The target was a bacterial ryanodine receptor Ryr domain-containing protein.

Target sequence: MPETYTPQPLDTSAVQLPQSLQDLLEKLAENTHEVWAAQRITDGWIFGPQRDDTKKHHPCLVPYDQLPESEKEYDRKTAGESLKAVIAMGYQIVHSQEASHS

Starting minibinder sequence: SNEQEKVRRQVISLIKEAISALQKGADDETVKKLMYKFFSLYEKASEAGAAKTASIAVNIFNAIILLRWGWVSRETVIKLLKKGLKALQQ

Here is the predicted structure of the unmutated complex.
Amino acid sequence: MPETYTPQPLDTSAVQLPQSLQDLLEKLAENTHEVWAAQRITDGWIFGPQRDDTKKHHPCLVPYDQLPESEKEYDRKTAGESLKAVIAMGYQIVHSQEASHS
Amino acid sequence: SNEQEKVRRQVISLIKEAISALQKGADDETVKKLMYKFFSLYEKASEAGAAKTASIAVNIFNAIILLRWGWVSRETVIKLLKKGLKALQQ
């Protein structure tokens, strides 16, 4: 059936994430950092002001809120692209299973 | 490169394992282990310069996080896994 339905709620053609997803985005970015840090610590890494692969020192082995803003932005961008990719897939599936929303 | 090809094959193998596990109703502990494995391969792919493989791996990692937090269904994650598999086998 051709769906020429013209939805009225949100214009998603250049999607901006709603505020509730912005909070989720930040939590995803923080979680990504925490997973990375946990794996590094398990592998014997410790904080050091300069990265040193031989001594296993890394300057980003700090809590997420203490990361430089550029590092947080990198994590947010990665999380954002993942969230958009997942929403696009779930958006199609959710539309089929939940009687559709465009 | 040889390292890019190796990690690509590792992600393909893990995707197949993840699809099977989710279809069989794997518990949260199994899902959590898959999550960590995808993150590890994301880092390996990034270090190898395998940008497409890295992107697919991290997207699956975050999709599994969303599943565990209750934001998306297993069906959504399986669909993403299948799309990633197809993309890596081209």

Nothing here was measured; all structures and outcomes are computed predictions.

In round 1, putting L66E into the starting binder greatly weakened predicted binding. L66, on binder helix 3, had rested against target L24, L28, L83 and V86, and with glutamate there the binder could not be placed reliably. Burying a charge among these nonpolar side chains was probably too costly.

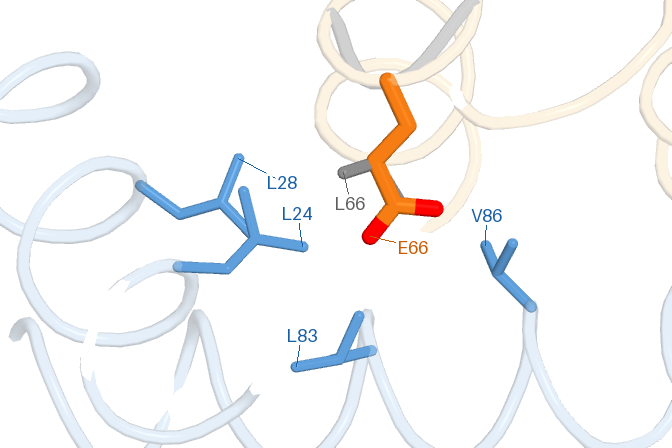
L66E laid onto the parent's pose, with the old side chain in gray, the new one in orange, and target L24, L28, L83 and V86 in blue. The close-ups each come from a single predicted structure, whose polar contacts are dashed; the text goes by what most predictions agree on, which may be fewer bonds.

Round 2 paired W69R with E75D, which seemed to strongly disfavor the modelled complex relative to the parent sequence (the best design so far). W69 on binder helix 3 had covered target L24, K27, L28 and N31, while E75 on helix 4 had no lasting contact. No dependable pose emerged. Losing the broad indole ring was the likelier cause, though this round did not separate the swaps.

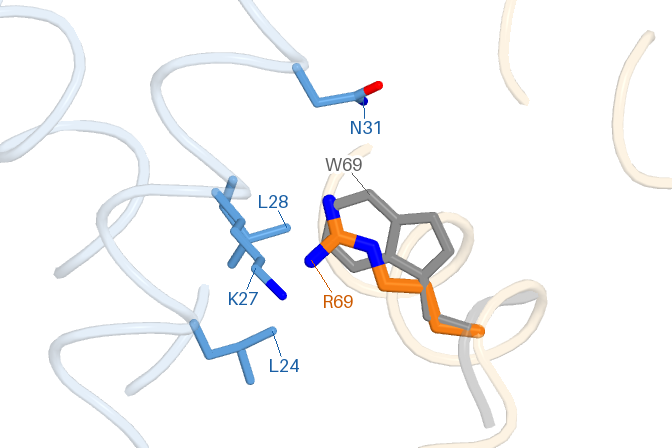
W69R laid onto the parent's pose, beside target L24, K27, L28 and N31.

The round 3 variant, F39L, had far lower predicted affinity than the parent sequence. F39 on binder helix 2 had sat against target V35, W36 and Q39, and the leucine version had no clear docking position. Leucine is also nonpolar, so the ring's size and flat face probably mattered.

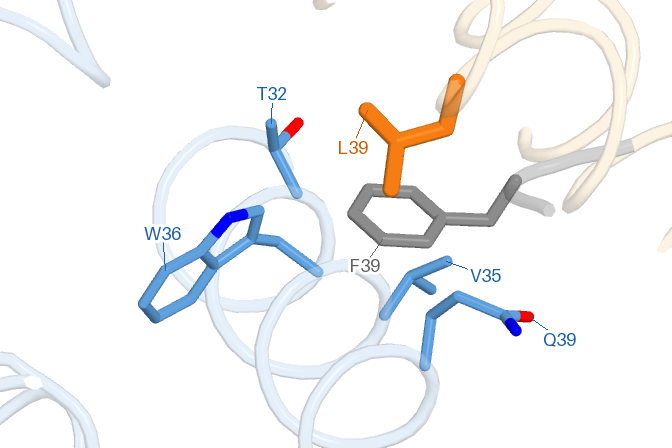
F39L with target T32, V35, W36 and Q39.

When F39R and K79L were introduced in round 4, predicted binding fell sharply. Arginine put a charge where binder F39 had met target V35 and W36, and leucine replaced a helix 4 lysine that had leaned on target I93. The resulting pose was uncertain. Given round 3, losing the ring may have been enough, but the share of K79L was unknown.

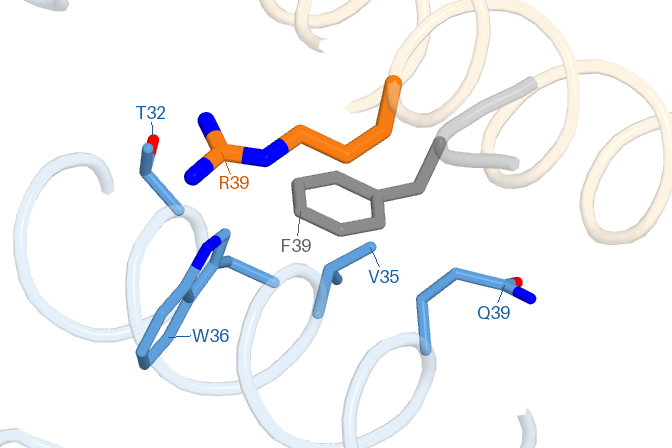
F39R with target T32, V35, W36 and Q39.

Relative to the parent sequence, V58F in round 5 seemed to disfavor the predicted complex. V58 on binder helix 3 had touched target T78. Phenylalanine kept that contact and reached target T32, and binder Y36 gained a backbone hydrogen bond to target Q39. These added contacts did not explain the decline.

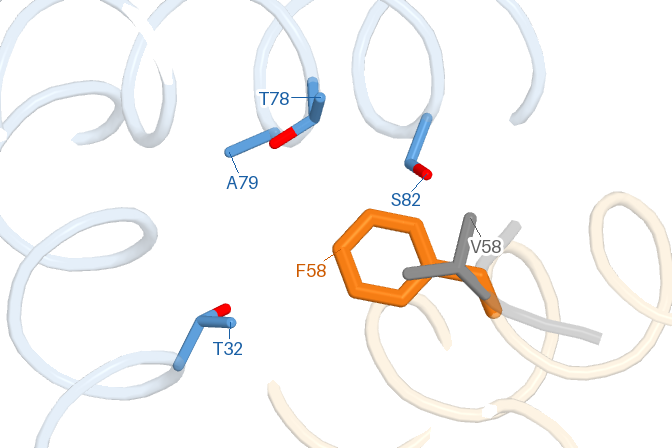
V58F with target T32, T78, A79 and S82.

For N62R in round 6, computed affinity was far lower. N62 on binder helix 3 had both pressed against and hydrogen-bonded to target S82, and the variant gave no trustworthy pose. A short, neutral amide suits a close approach to serine, where a long, charged arginine probably could not fit.

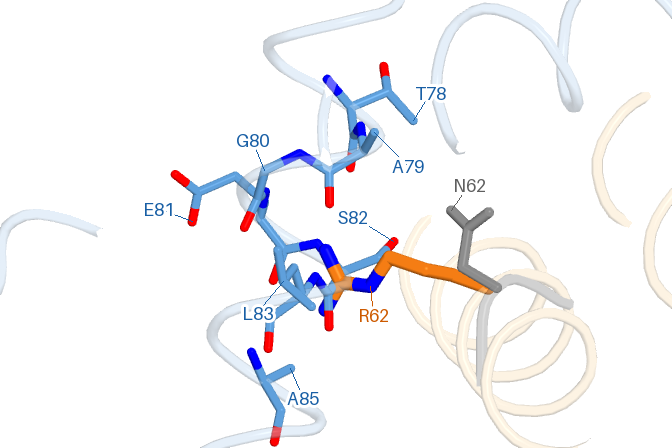
N62R laid onto the parent's pose, along target T78 to L83 and A85.

Introducing S40Y in round 7 left predicted binding essentially unchanged, and the swap was not kept. Serine and tyrosine alike only grazed target Q39 from binder helix 2, which suggested that the extra bulk had little to engage.

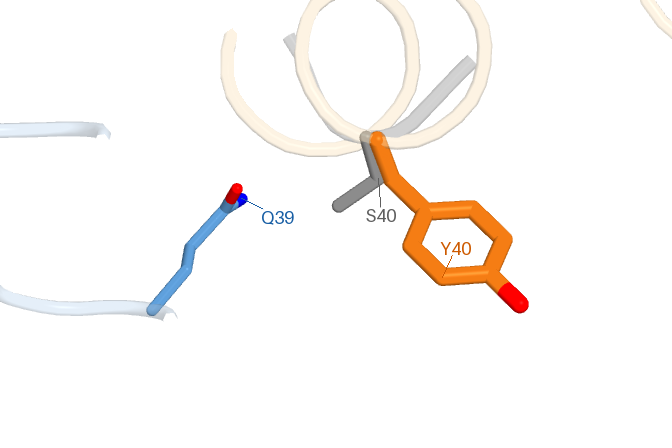
S40Y with target Q39.

In round 8, F39R with K79R seemed to strongly disfavor modelled complex formation. The binder again lacked a reliable pose without the F39 ring against target V35, W36 and Q39. This time position 79, which had contacted target I93, kept its positive charge, pointing to F39R as the likely shared problem in rounds 4 and 8.

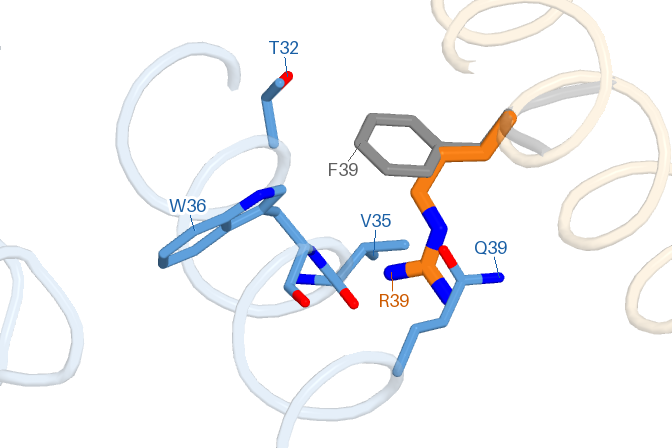
F39R laid onto the parent's pose, beside target T32, V35, W36 and Q39.

The T76F variant of round 9 had much lower expected affinity. T76 on binder helix 4 had lain against target G90, and with phenylalanine the complex was poorly defined. Glycine lets a partner come close to the backbone, so there may have been no room for a ring.

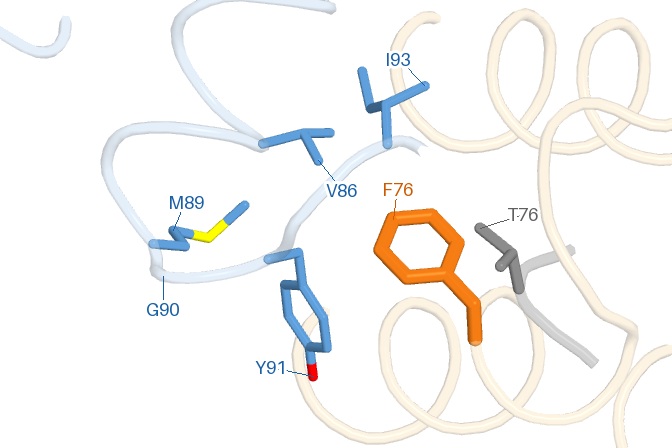
T76F with target V86, M89, G90, Y91 and I93.

When W69V went into the parent sequence in round 10, predicted binding was greatly weakened. No convincing pose remained, presumably because valine was too small to span target L24, K27, L28 and N31 as tryptophan had. Together with round 2, this suggested a need for a large, flat side chain.

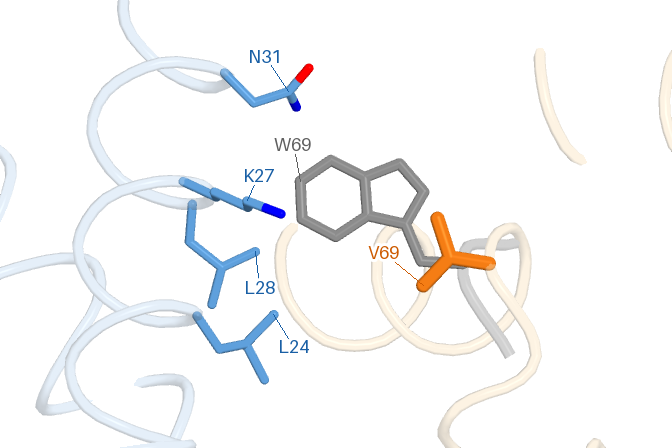
W69V laid onto the parent's pose, beside target L24, K27, L28 and N31.

Round 11 combined E43V and F61Y, which appeared to disfavor the computed complex. On binder helix 2, valine gave up the salt bridge from E43 to target R40. On helix 3, tyrosine traded the packing of F61 against target T32 and V35 for a hydrogen bond to target N31. The binder shifted, bringing its K52 onto target Y5 and its W71 onto target I93 and H95, while its L66 left target V86. Either swap could have caused the decline.

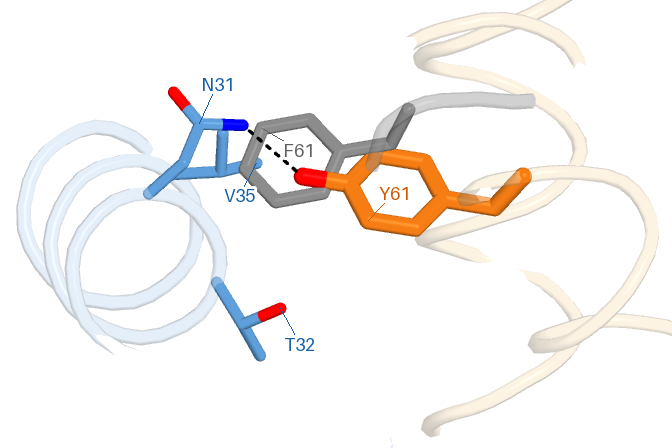
F61Y with target N31, T32 and V35.

With F61I and K79R in round 12, predicted affinity was far below that of the parent sequence. Binder F61 had contacted target T32 and V35, and binder K79 target I93, but the variant's placement was too uncertain to read. A short, branched isoleucine may not have bridged the gap the ring filled, although neither swap was tried alone.

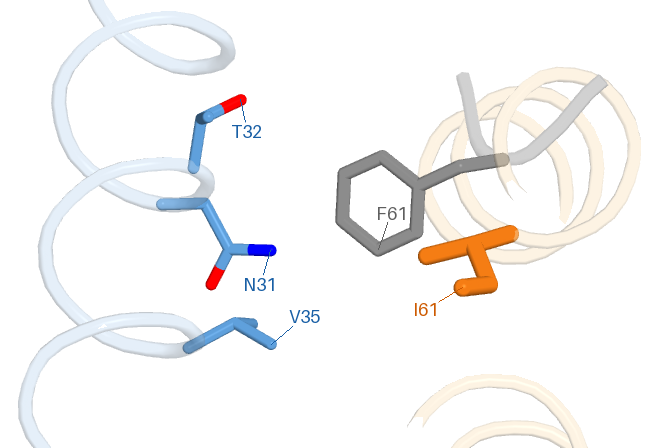
F61I with target N31, T32 and V35.

When I65T was introduced in round 13, predicted binding improved, and the variant became the parent sequence. Threonine on binder helix 3 touched target L28 just as isoleucine had, while binder L66 lost contact with target L83. A smaller, more polar residue may have suited a spot between target L28 and N31, but the contacts showed no clear reason for the gain.

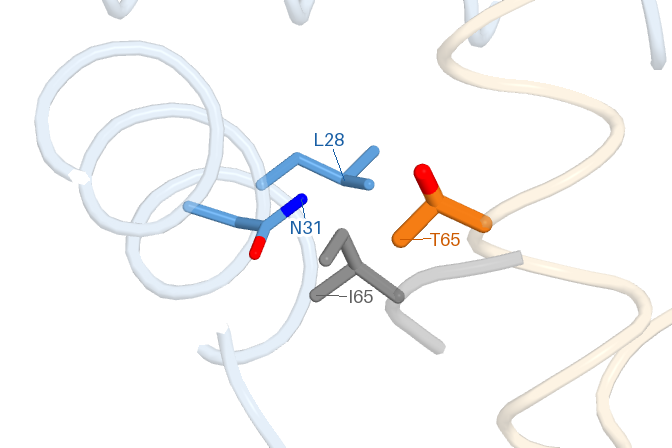
I65T with target L28 and N31.

Relative to this parent sequence, F61K in round 14 seemed to disfavor the modelled complex. Lysine hydrogen-bonded to target N31 and T32 in place of the ring's packing against T32 and V35. The pose moved: binder Y36 gained packing and a backbone hydrogen bond with target Q39, and binder L66 exchanged target L28 for L83. Polar contacts apparently did not make up for the lost packing.

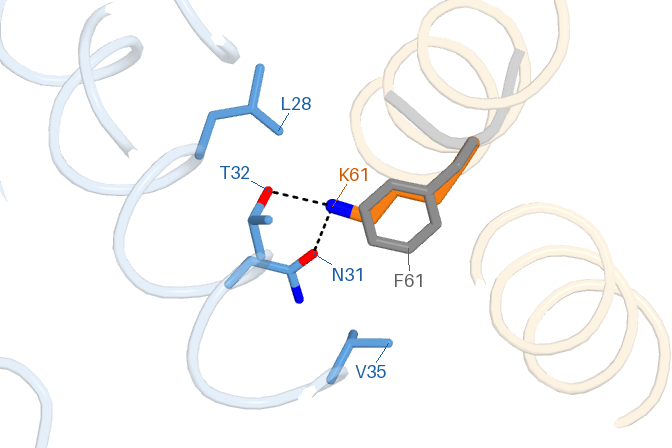
F61K with target L28, N31, T32 and V35.

The round 15 variant, N59L, had higher predicted affinity and was carried forward. N59 on binder helix 3 had hydrogen-bonded to target S82; leucine gave up that bond but stayed against S82 and extended to target A85. Elsewhere, binder Y36 gained contact with target Q39, binder T65 a hydrogen bond to target N31, and binder L66 contact with target L83, while binder N62 left target L28. Nonpolar cover over S82 and A85 was probably worth more than the original hydrogen bond.

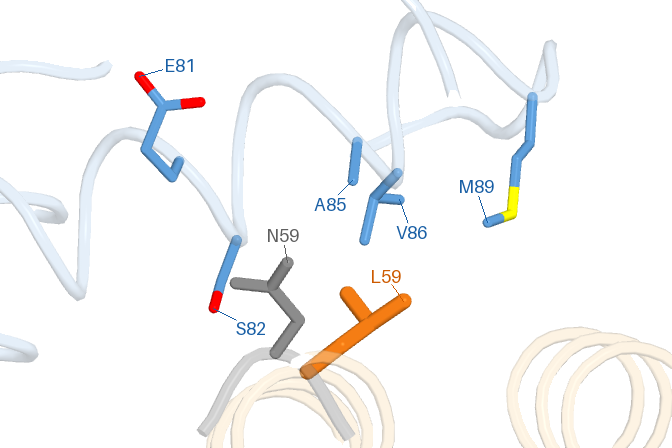
N59L with target E81, S82, A85, V86 and M89.

Adding M35I and V72L in round 16 improved computed binding, and both joined the parent sequence. M35 on binder helix 2 had only brushed target N31 and V35, and isoleucine made no consistent contact. In the loop after helix 3, L72 met target I93 as valine had. The bond from binder T65 to target N31 and the contact of binder L66 with target L83 disappeared. The contacts did not account for the gain, and neither swap could be credited alone.

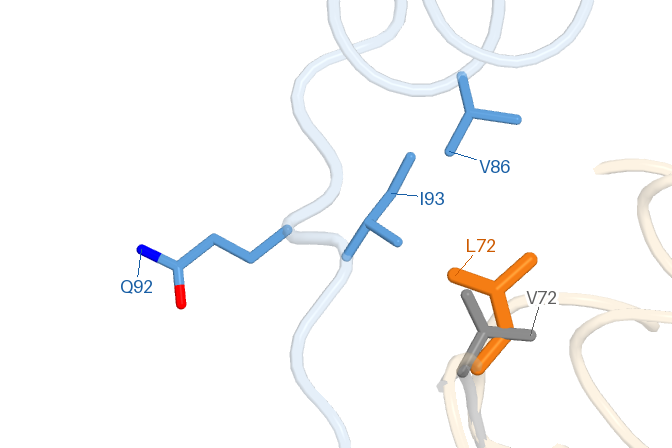
V72L with target V86, Q92 and I93.

In round 17, Y36L with L66K seemed to strongly disfavor the predicted complex. Y36 on binder helix 2 had lain across target V35, A38 and Q39, with a backbone hydrogen bond to Q39, and binder L66 had met target L24 and L28. The variant could not be positioned with confidence. As in round 1, a charge at position 66 was a plausible cause, though losing the tyrosine ring may have contributed.

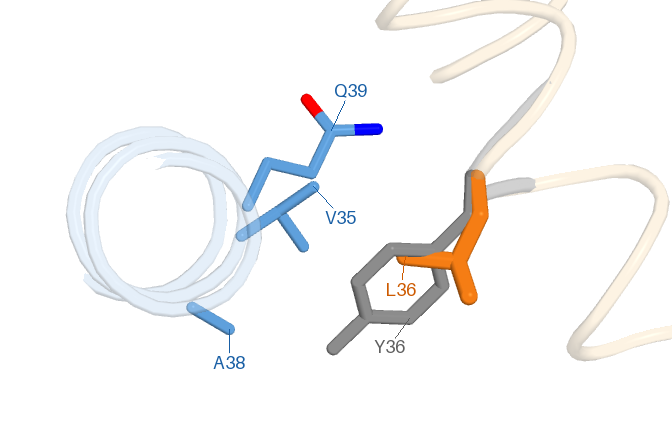
Y36L laid onto the parent's pose, beside target V35, A38 and Q39.

For F61R in round 18, expected affinity was lower than for the parent sequence. Arginine hydrogen-bonded to target T32 but lacked the ring's packing against T32 and V35. Binder F39 also lost target T32, binder L66 moved from target L28 to L83, and binder N62 picked up target L28. As with tyrosine and lysine, a hydrogen bond here seemed a poor trade for packing.

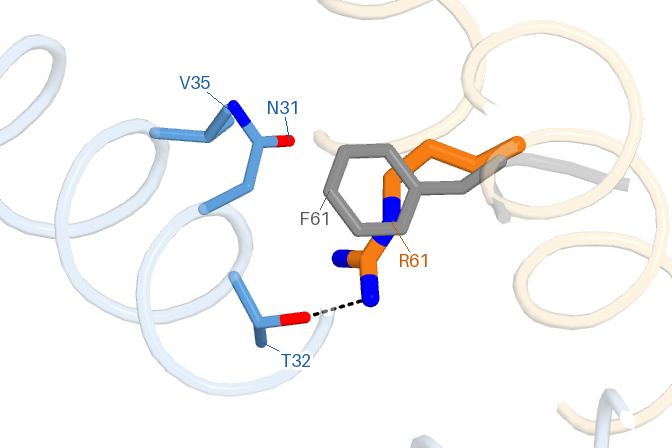
F61R with target N31, T32 and V35.

When Y36W was introduced in round 19, predicted binding stayed about the same, and the parent sequence was retained. Tryptophan kept the contacts with target A38 and Q39, including the backbone hydrogen bond, and exchanged target V35 for T42. Either aromatic residue apparently served.

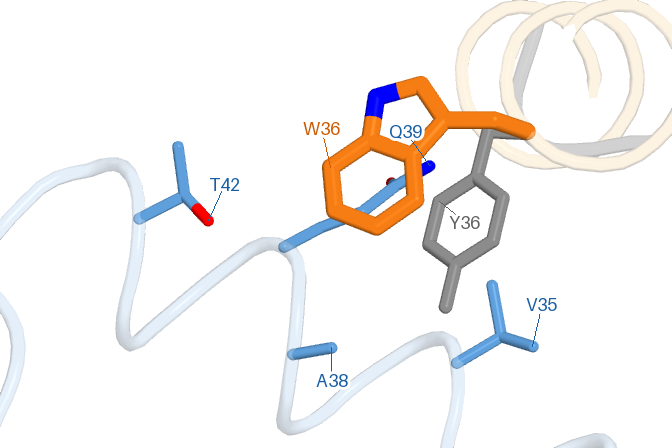
Y36W with target V35, A38, Q39 and T42.

The best design overall came from round 16. It carried M35I, N59L, I65T and V72L, ranked far above the start in the predictions, and had a confidently modelled interface.

Final sequence: SNEQEKVRRQVISLIKEAISALQKGADDETVKKLIYKFFSLYEKASEAGAAKTASIAVLIFNAITLLRWGWLSRETVIKLLKKGLKALQQ

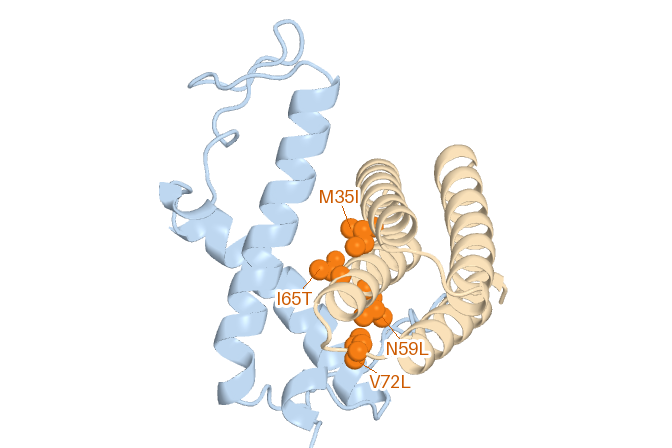
The whole final complex, with the target in pale blue, the binder in pale orange, and the side chains that differ from the start as orange spheres.

Against this target, the predictions favored aromatic side chains along the target's helical stretch from L24 to Q39: phenylalanine at binder positions 39 and 61, tryptophan at 69, and tyrosine or tryptophan at 36. They favored leucine at 66 against target L24 and L28, leucine at 59 over target S82 and A85, and threonine over isoleucine at 65. The best design kept polar links from binder N62 to target S82 and from binder E43 to target R40, though E43 was never changed alone. Its G70, W71 and L72 ran along target I93 to S96, and its T76, K79 and L80 gathered around target Y91. Binder I35 and L72 were supported only as a pair.

The predictions argued against a charge at binder position 66, loss of the ring at 39 or 69, hydrogen bonds in place of packing at 61, and much bulkier side chains at 58, 62 or 76.